The target is a KEOPS complex component from Candidatus Methanomethylophilaceae archaeon.

Target sequence: MEHRVSVMGVRGDCPFDRAVEHITSLGGEVILLNPLYVYGENHVLSAVMHAERAFANGTNRSKTFLTETIMYIAGERQAGRALKKMRPGSDSEPRVMVLFDIDDPKLGDLGLERDDSVVEGTPEKAEAMGLDTCGLDVTYDELALELVAMLDIEKV

Starting minibinder sequence: MAEVRELPNGWVEVEARDEEERELIQDTFDENKIAHYQDPKDPNKIIIFLSGKRLVRRFGVEEIKELLEPLE

A model of the two together, with the target as the first chain:
């Protein structure tokens, strides 16, 4: 993995633009995600790895790495659909925060508190993401990784 | 030299010896339109799985070994 990546859950009232400016001022990059469509840390990490490979091979569909990563997380082949799906519902709800190339985001300066239970998979998330074991001995965590990888197969 | 084995869930794991071999294996899978992902906790382990929501096993250990034979 080329980037240093951190995945965490956050709670608190912080406008999106303020969070982006803050993290950027510290030398990093940030994505804020609707937690309903995130199924664990490995789901996000796998999406980052796929986006990194897509850019390295020149098969990326988006102009930016962050948007490409969001497309893999969402399992959406169109950037607009991915961004709409993954956008948090408000600036005060629990959100998944993905940080790139930064050690300490200083969440306290944003009025945010870390809560990694926001990242964890749940039955509600599995339903929203359409994860179905079909009676096989697979986990929902594994199916989230399958969702990410399948994006590469139907790129027509 | 890559190790190829069937996982308990019927999926296939390919373990590359190093990053160079992993990249060659992934290139081979891409060329053959084989969906795969790296294990985020062990990036030299590549997982091949059933495609689609109605899971039907598409690739067995022997098929993958044959595909990767030229890399050895």
């Amino acid at each position: 993995m080329e980037h240093r990546v951190s995945v965490m859950g956050v709670r608190g009232d912080c406008p999106f633009d303020r969070a982006v400016e803050h993290i950027t001022s510290l030398g990093g990059e940030v994505i804020l995600l609707n937690p309903l469509y995130v199924y664990g840390e490995n789901h996000v990490l796998s999406a980052v790895m796929h986006a990194e490979r897509a850019f390295a091979n020149g098969t990326n569909r988006s102009k930016t790495f962050l948007t490409e990563t969001i497309m893999y997380i969402a399992g959406e082949r169109q950037a607009g659909r991915a961004l709409k799906k993954m956008r948090p519902g408000s600036d005060s709800e629990p959100r998944v925060m993905v940080l790139f190339d930064i050690d300490d985001p200083k969440l306290g300066d944003l009025g945010l508190e870390r809560d990694d239970s926001v990242v964890e998979g749940t039955p509600e998330k599995a339903e929203a993401m359409g994860l179905d074991t079909c009676g096989l001995d697979v986990t929902y965590d594994e199916l989230a990784l399958e969702l990410v990888a399948m994006l590469d197969i139907e790129k027509v | 030299m890559a190790e190829v084995r069937e996982l308990p869930n019927g999926w296939v794991e390919v373990e590359a010896r190093d990053e160079e071999e992993r990249e060659l294996i992934q290139d081979t899978f891409d060329e053959n339109k084989i969906a795969h992902y790296q294990d985020p906790k062990d990036p030299n382990k590549i997982i091949i799985f059933l495609s689609g929501k109605r899971l039907v096993r598409r690739f067995g250990v022997e098929e993958i070994k044959e595909l990767l034979e030229p890399l050895e």

All structures and binding effects described here are computed predictions, not measurements.

The first variant is Y37F/P43N/R54W. In the starting binder, Tyr37 rests on target Leu145 and Ala149, Pro43 lies against target Met49, and Arg54 has no lasting contact. With these mutations, the binder is predicted to grip the target far worse. Phe37 keeps the tyrosine's contacts, Asn43 only grazes the target, and Trp54 settles onto target Glu146, Leu147 and Met150. The lost hydroxyl or the loss of a rigid proline may be costly, and the starting sequence remains the working design.

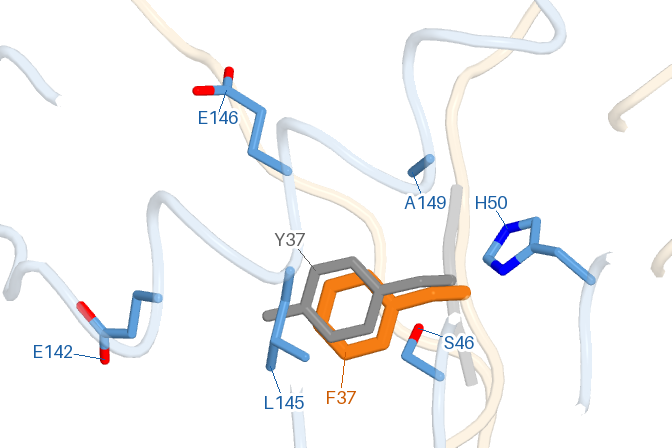
Y37F near target Leu145 and Ala149, with the old side chain gray, the new one orange and target residues blue. These views use one predicted model apiece and draw its polar contacts as dashes; only those that persist from model to model count as bonds in the text.

In D30Q/K33L/L55N, the binder's helical Asp30 starts with a salt bridge to target Arg53, Lys33 brushes target Ile153, and Leu55 has no steady partner. This variant probably binds better, as modelled, and becomes the working design. Gln30 hydrogen-bonds to target Arg53 and Asn57, and binder Gln26 gains a backbone hydrogen bond with that arginine, although binder Asn9 loses its bond to target Glu142. Contacts at the other mutated positions are unchanged, so the new polar network is a plausible, unproven cause.

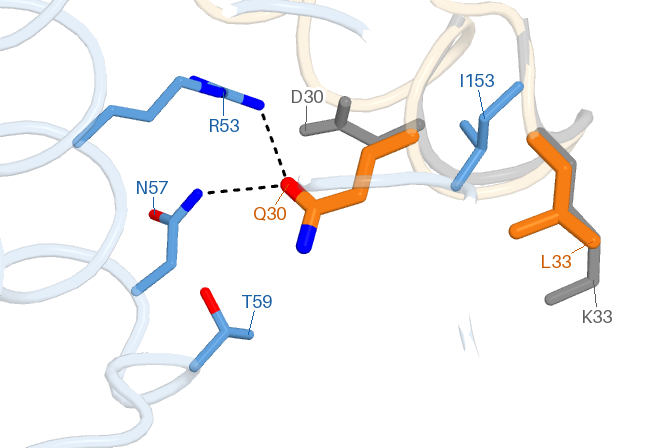
D30Q and K33L with target Arg53, Asn57 and Ile153.

Next comes Q26L/A35P/Q38E/N55L. Binder Gln26, Ala35 and Gln38 touch target Arg53, Ile153 and Met49 respectively, while Asn55 is free. According to the prediction, this variant binds much worse than the working design. Binder positions 26 and 30 both lose their hydrogen bonds to target Arg53, and Pro35 shifts onto target Met150. The lost bonds may matter, as may proline's restriction of the loop backbone.

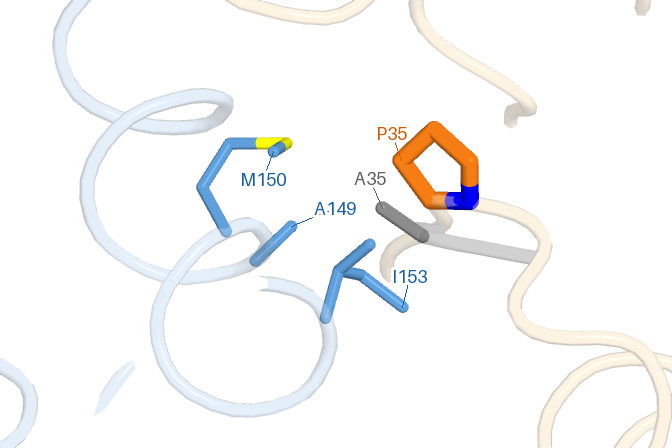
A35P beside target Ala149, Met150 and Ile153.

Y37F now appears alone, removing the hydroxyl from a binder ring that leans on target Leu145. With Y37F, the computed grip is weaker. The ring keeps that contact, while binder Gln26 loses its backbone hydrogen bond with target Arg53. The hydroxyl therefore seems useful, though the local contacts do not show why.

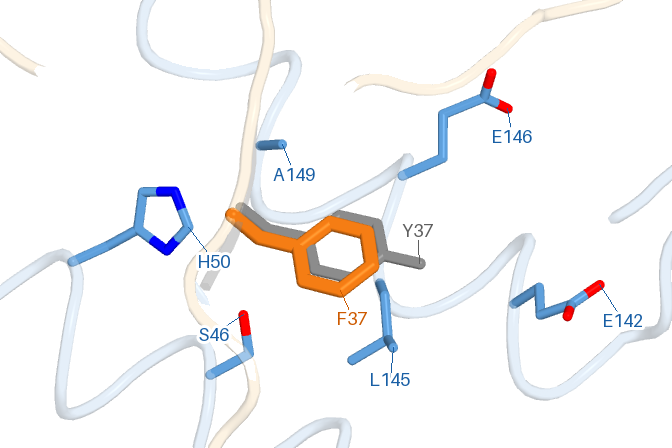
Y37F among target Ser46, His50, Glu142 and Leu145.

N9S/F49G/S51A/G52S alters binder Asn9, which sits on target Val138, and the strand residue Phe49, which covers target Glu146, Ala149 and Met150. Binder Ser51 and Gly52 both skim target Leu136. The variant is expected to bind better and is carried forward. Ser9, Gly49 and Ser52 touch only lightly, but Ala51 nestles against target Leu136, binder Trp11 reaches target Leu143 and Glu146, and binder Ala35 reaches target Ala149. Removing the bulky phenyl ring may let its neighbours settle closer to the target helix.

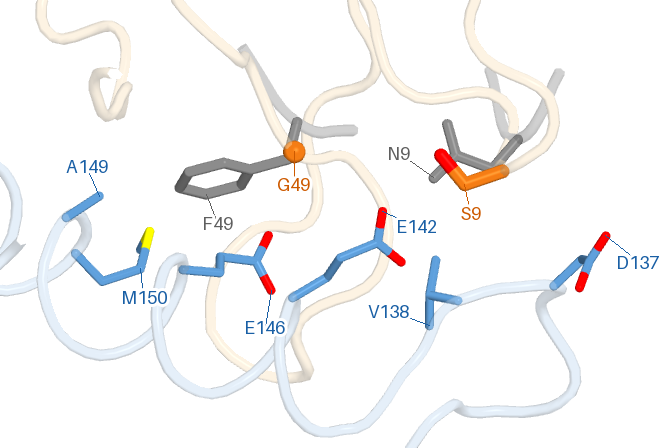
N9S and F49G with target Val138, Glu146, Ala149 and Met150.

In P8I/G49L/A51R, binder Pro8 and Gly49 start out just reaching target Asp137 and Glu146 respectively, with Ala51 on target Leu136. The prediction puts this variant's binding far below the working design's. Leu49 presses on target Glu146 and Arg51 forms a salt bridge with it, but binder Tyr37 loses that glutamate and binder Ala35 loses target Met150. The larger side chains may prop the interface open, outweighing their own new contacts.

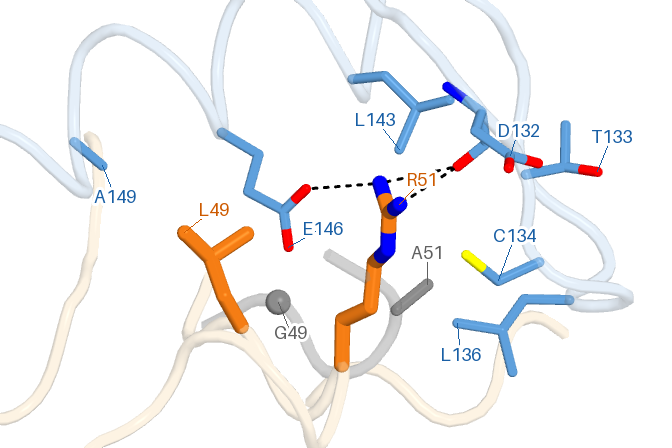
A51R and G49L near target Leu136, Leu143 and Glu146.

Q26N/D27Y/H36R/R58N changes binder Gln26, which lies against target Arg53, and Asp27, which forms a salt bridge with it. Binder His36 has a backbone hydrogen bond with target His50, and Arg58 has no regular partner. With these mutations, the binder is predicted to hold the target far more weakly. It cannot be placed reliably, so its contacts are unknown. Removing the charge at position 27 is one possible cause.

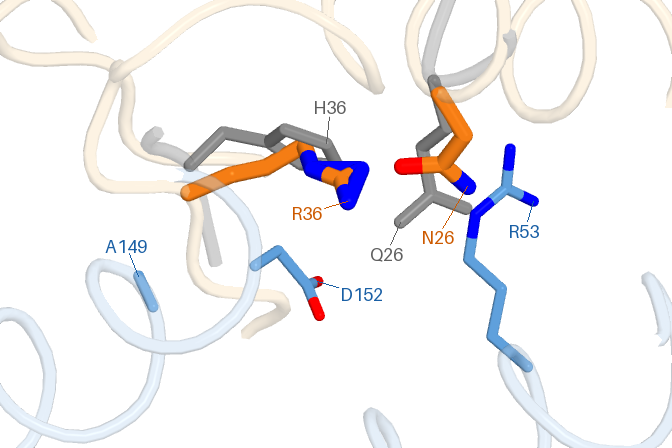
H36R and Q26N laid onto the working design's pose, near target Arg53, Ala149 and Asp152.

L33I/Y37A/R58M involves binder Tyr37, now spanning target Leu145, Glu146 and Ala149, along with Leu33 at the edge of target Ile153 and the unengaged Arg58. In the model, this variant probably binds far worse. No dependable bound arrangement emerges. Alanine cannot fill the space of an aromatic ring, which makes Y37A the likeliest cause, although it is not tested alone.

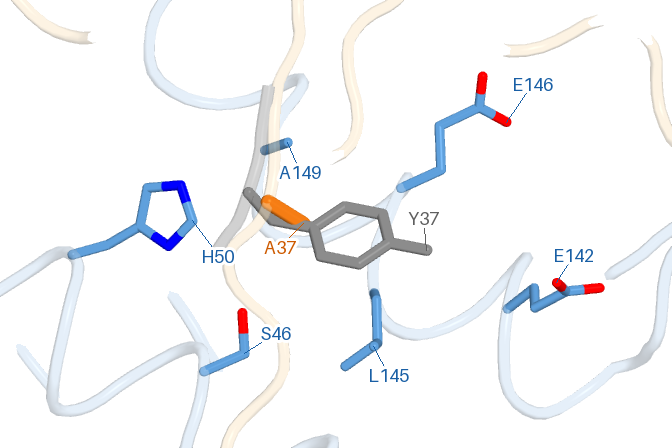
Y37A overlaid on the working design's pose, with target Leu145, Glu146 and Ala149.

Before S9N/Q30Y/A35L/S52H, binder Gln30 hydrogen-bonds to target Arg53, Ala35 fits against target Ala149, Met150 and Ile153, and both serines make glancing contacts. According to the prediction, the variant binds far worse than the working design. Asn9 regains its bond to target Glu142, Tyr30 turns to target Asp152, and Leu35 extends to target Glu146. Meanwhile, binder His36 loses its bond with target His50, and binder Arg22 approaches the like-charged target Arg53. The added bulk may push the binder out of register.

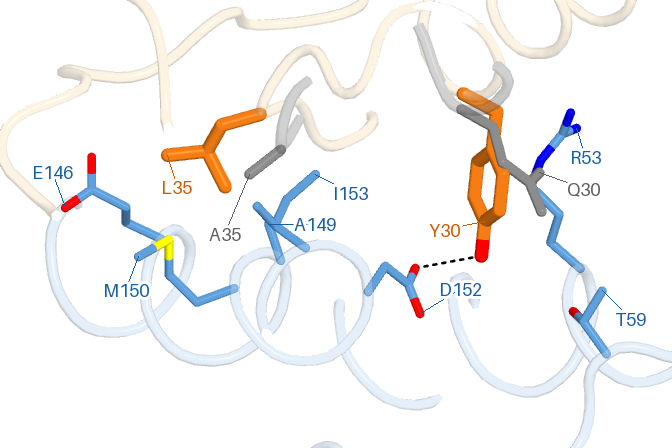
A35L and Q30Y with target Arg53, Ala149, Met150, Asp152 and Ile153.

Q30D/L33R/P40I/L50Q returns binder Gln30, the partner of target Arg53, to aspartate. It also replaces Pro40, which lies across target Asn42, Leu45, Ser46 and Met49, and two leucines that scarcely meet the target. With these mutations, the modelled grip improves, giving a new working design. Asp30 restores the salt bridge, Arg33 hydrogen-bonds to the backbone of target Ile153, and binder Gln50 and Ala51 make backbone hydrogen bonds with target Glu146. Ile40 keeps the proline's partners except the methionine. The added polar links may explain the gain, but no single mutation can be credited.

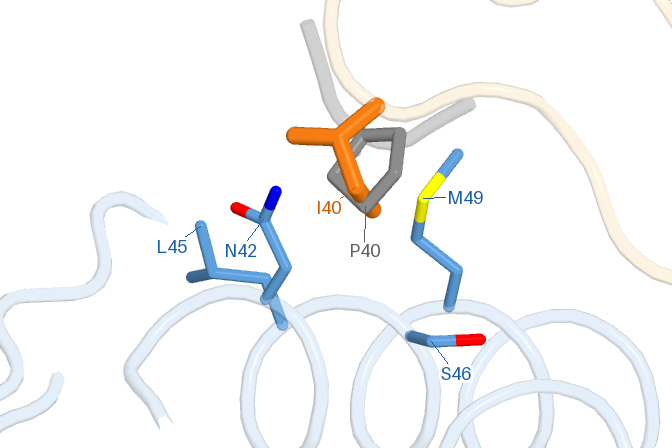
P40I against target Asn42, Leu45, Ser46 and Met49.

A35V enlarges the binder alanine that faces target Ala149, Met150 and Ile153. The A35V variant is expected to bind worse. Valine touches the same residues, so its branched side chain probably crowds a spot that alanine already fills.

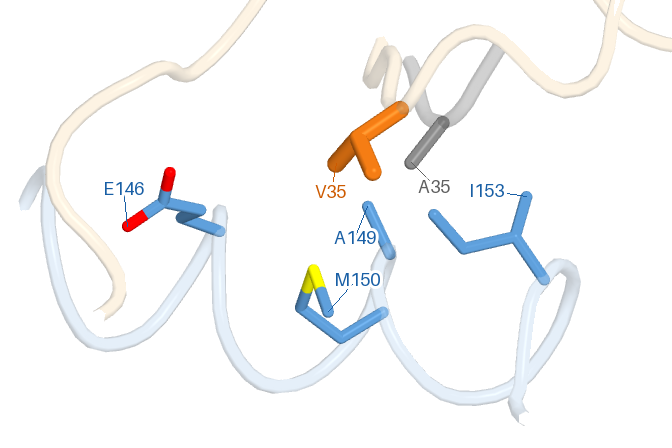
A35V facing target Ala149, Met150 and Ile153.

R58E reverses the charge of a binder loop residue with no stable target contact. By the prediction, this variant binds about as well as the working design, which is retained. Glu58 also stays unengaged, which may explain the tolerance, although binder Arg33 loses its packing against target Ile153 and binder Gln50 its bond with target Glu146.

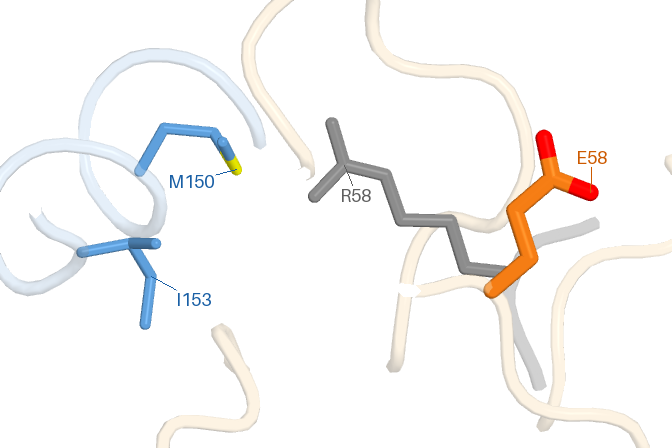
R58E with target Met150 and Ile153.

S9Y/A51Y/R54W introduces aromatic rings. Beforehand, binder Ser9 skims target Asp137 and Val138, Ala51 has its backbone bond with target Glu146, and Arg54 is free. With these mutations, the binder is computed to grip far worse. Each ring finds target surface, but position 51 loses its hydrogen bond, binder Trp11 leaves target Leu143, and binder Asp30 nears the negatively charged target Asp152. As with A51R, a large residue at position 51 may prevent a close fit.

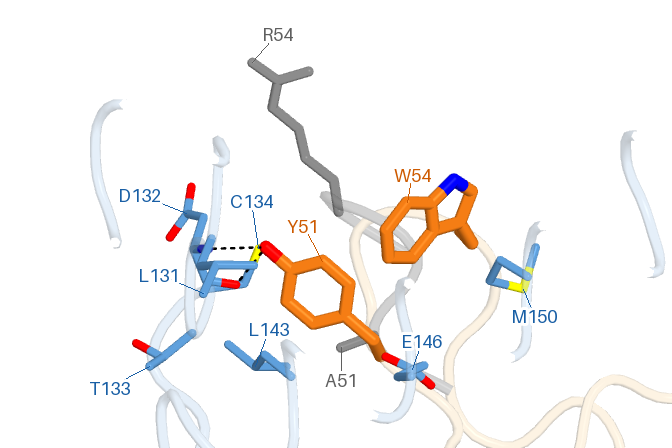
A51Y and R54W near target Cys134, Leu143, Glu146 and Met150.

Q50K changes binder Gln50, which makes a backbone hydrogen bond with target Glu146. The Q50K variant probably binds about equally in the model and is not adopted. Lys50 keeps the bond, as suits an interaction that does not need a particular side chain. Binder Ser52 gains contact with target Met150 and binder Lys53 pairs with target Asp132, without evident benefit.

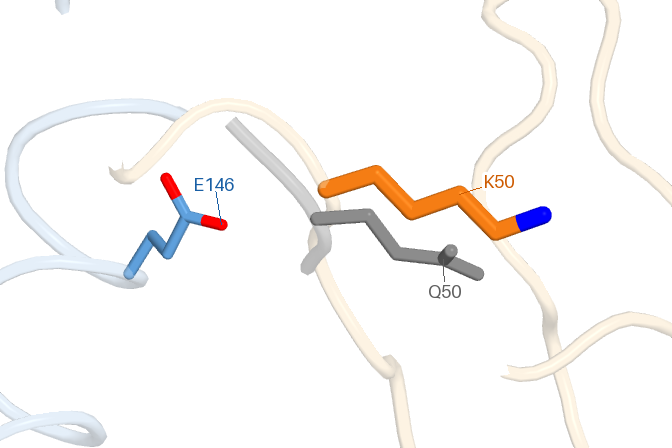
Q50K beside target Glu146.

W11F shrinks a binder strand residue that touches target Val138, Glu142, Leu143 and Glu146. According to the prediction, the W11F variant binds better than the working design, and it takes that role. Phe11 keeps only target Val138, but binder Ser52 now rests on target Glu146 and Met150, and binder Lys53 forms a salt bridge with target Asp132. The smaller ring may help that loop settle, though similar contacts brought no gain with Q50K and cannot be the whole explanation.

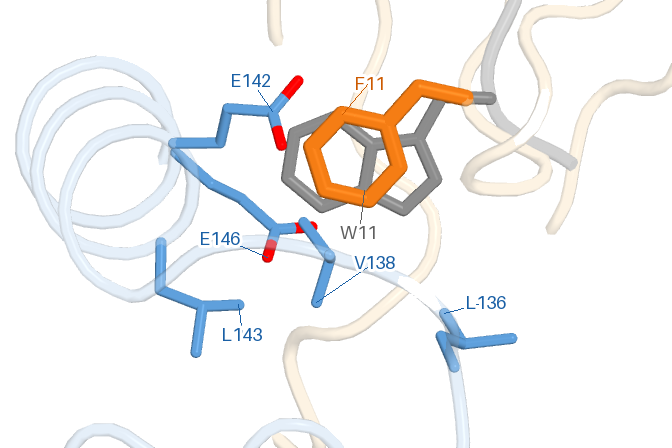
W11F among target Val138, Glu142, Leu143 and Glu146.

Y37W/I40T/A51G changes binder Tyr37, on target Leu145, Glu146 and Ala149; Ile40, on target Asn42, Leu45 and Ser46; and Ala51, backbone-bonded to target Glu146. With these mutations, the predicted grip is much weaker. Trp37 and Gly51 keep their predecessors' contacts, and Thr40 hydrogen-bonds to target Asn42. Despite other new bonds, binder Ser52 loses target Met150 and binder Lys53 loses its salt bridge. An oversized ring or a more flexible glycine loop could be responsible.

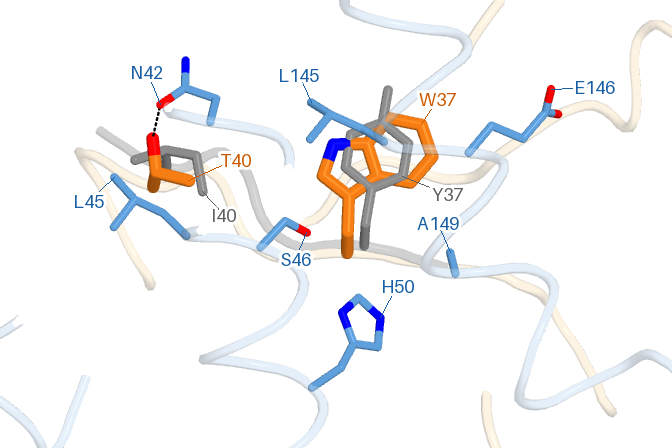
Y37W and I40T with target Asn42, Leu45, Ser46, Leu145 and Ala149.

A35G/H36S/Y37L/I40K rewrites a binder loop in which Ala35 and Tyr37 lie on the target helix around Ala149, His36 grazes target His50, and Ile40 covers the patch around target Leu45. This variant is expected to bind far worse. Its position on the target is too uncertain to read contacts from, but it plausibly gives up too much of the loop's nonpolar packing.

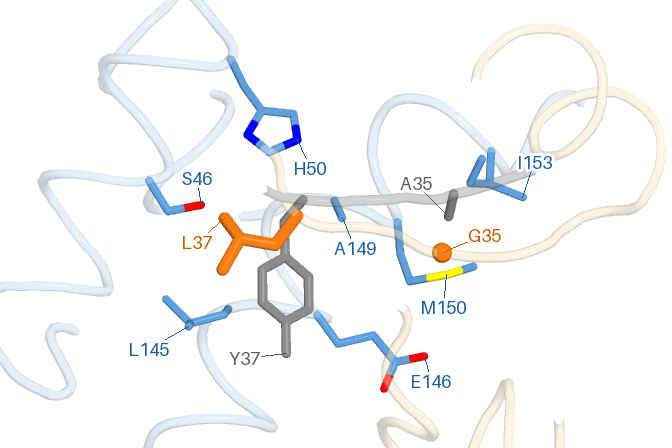
Y37L and A35G superimposed on the working design's pose, with target Leu145, Ala149, Met150 and Ile153.

The best design overall is the one produced by W11F. It carries N9S/W11F/K33R/P40I/F49G/L50Q/S51A/G52S/L55N and is predicted to bind far better than the start, with a confidently modelled interface.

Final sequence: MAEVRELPSGFVEVEARDEEERELIQDTFDENRIAHYQDIKDPNKIIIGQASKRNVRRFGVEEIKELLEPLE

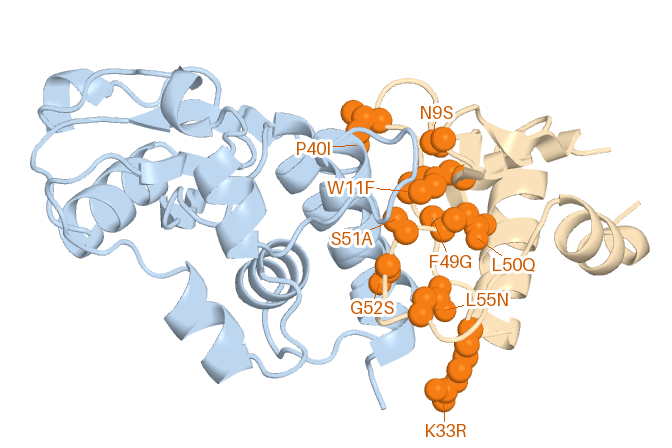
The final complex, with the target pale blue, the binder pale orange and side chains that differ from the start as orange spheres.

Against this target, the predictions favor a binder that lies close along the helix bearing target Glu146, Ala149 and Met150. Single mutations support alanine over valine at binder position 35, tyrosine over phenylalanine at 37, and phenylalanine over tryptophan at 11, beside target Val138. Grouped mutations suggest small residues at 49 and 51, leaving room for binder residues 50 to 52 to make backbone hydrogen bonds with target Glu146.

Around this core, the favored design pairs charges: binder Asp27 and Asp30 with target Arg53, binder Lys53 with target Asp132, and binder Arg54 with target Glu154. Binder Arg33, Gln38 and Ile40 add packing against target Ile153, Met49 and the Leu45 patch respectively, while positions 50 and 58 tolerate the charge changes tried singly. The predictions argue against replacing binder Tyr37 or adding bulk at 35, 49 or 51, even when the larger side chain makes more contacts of its own.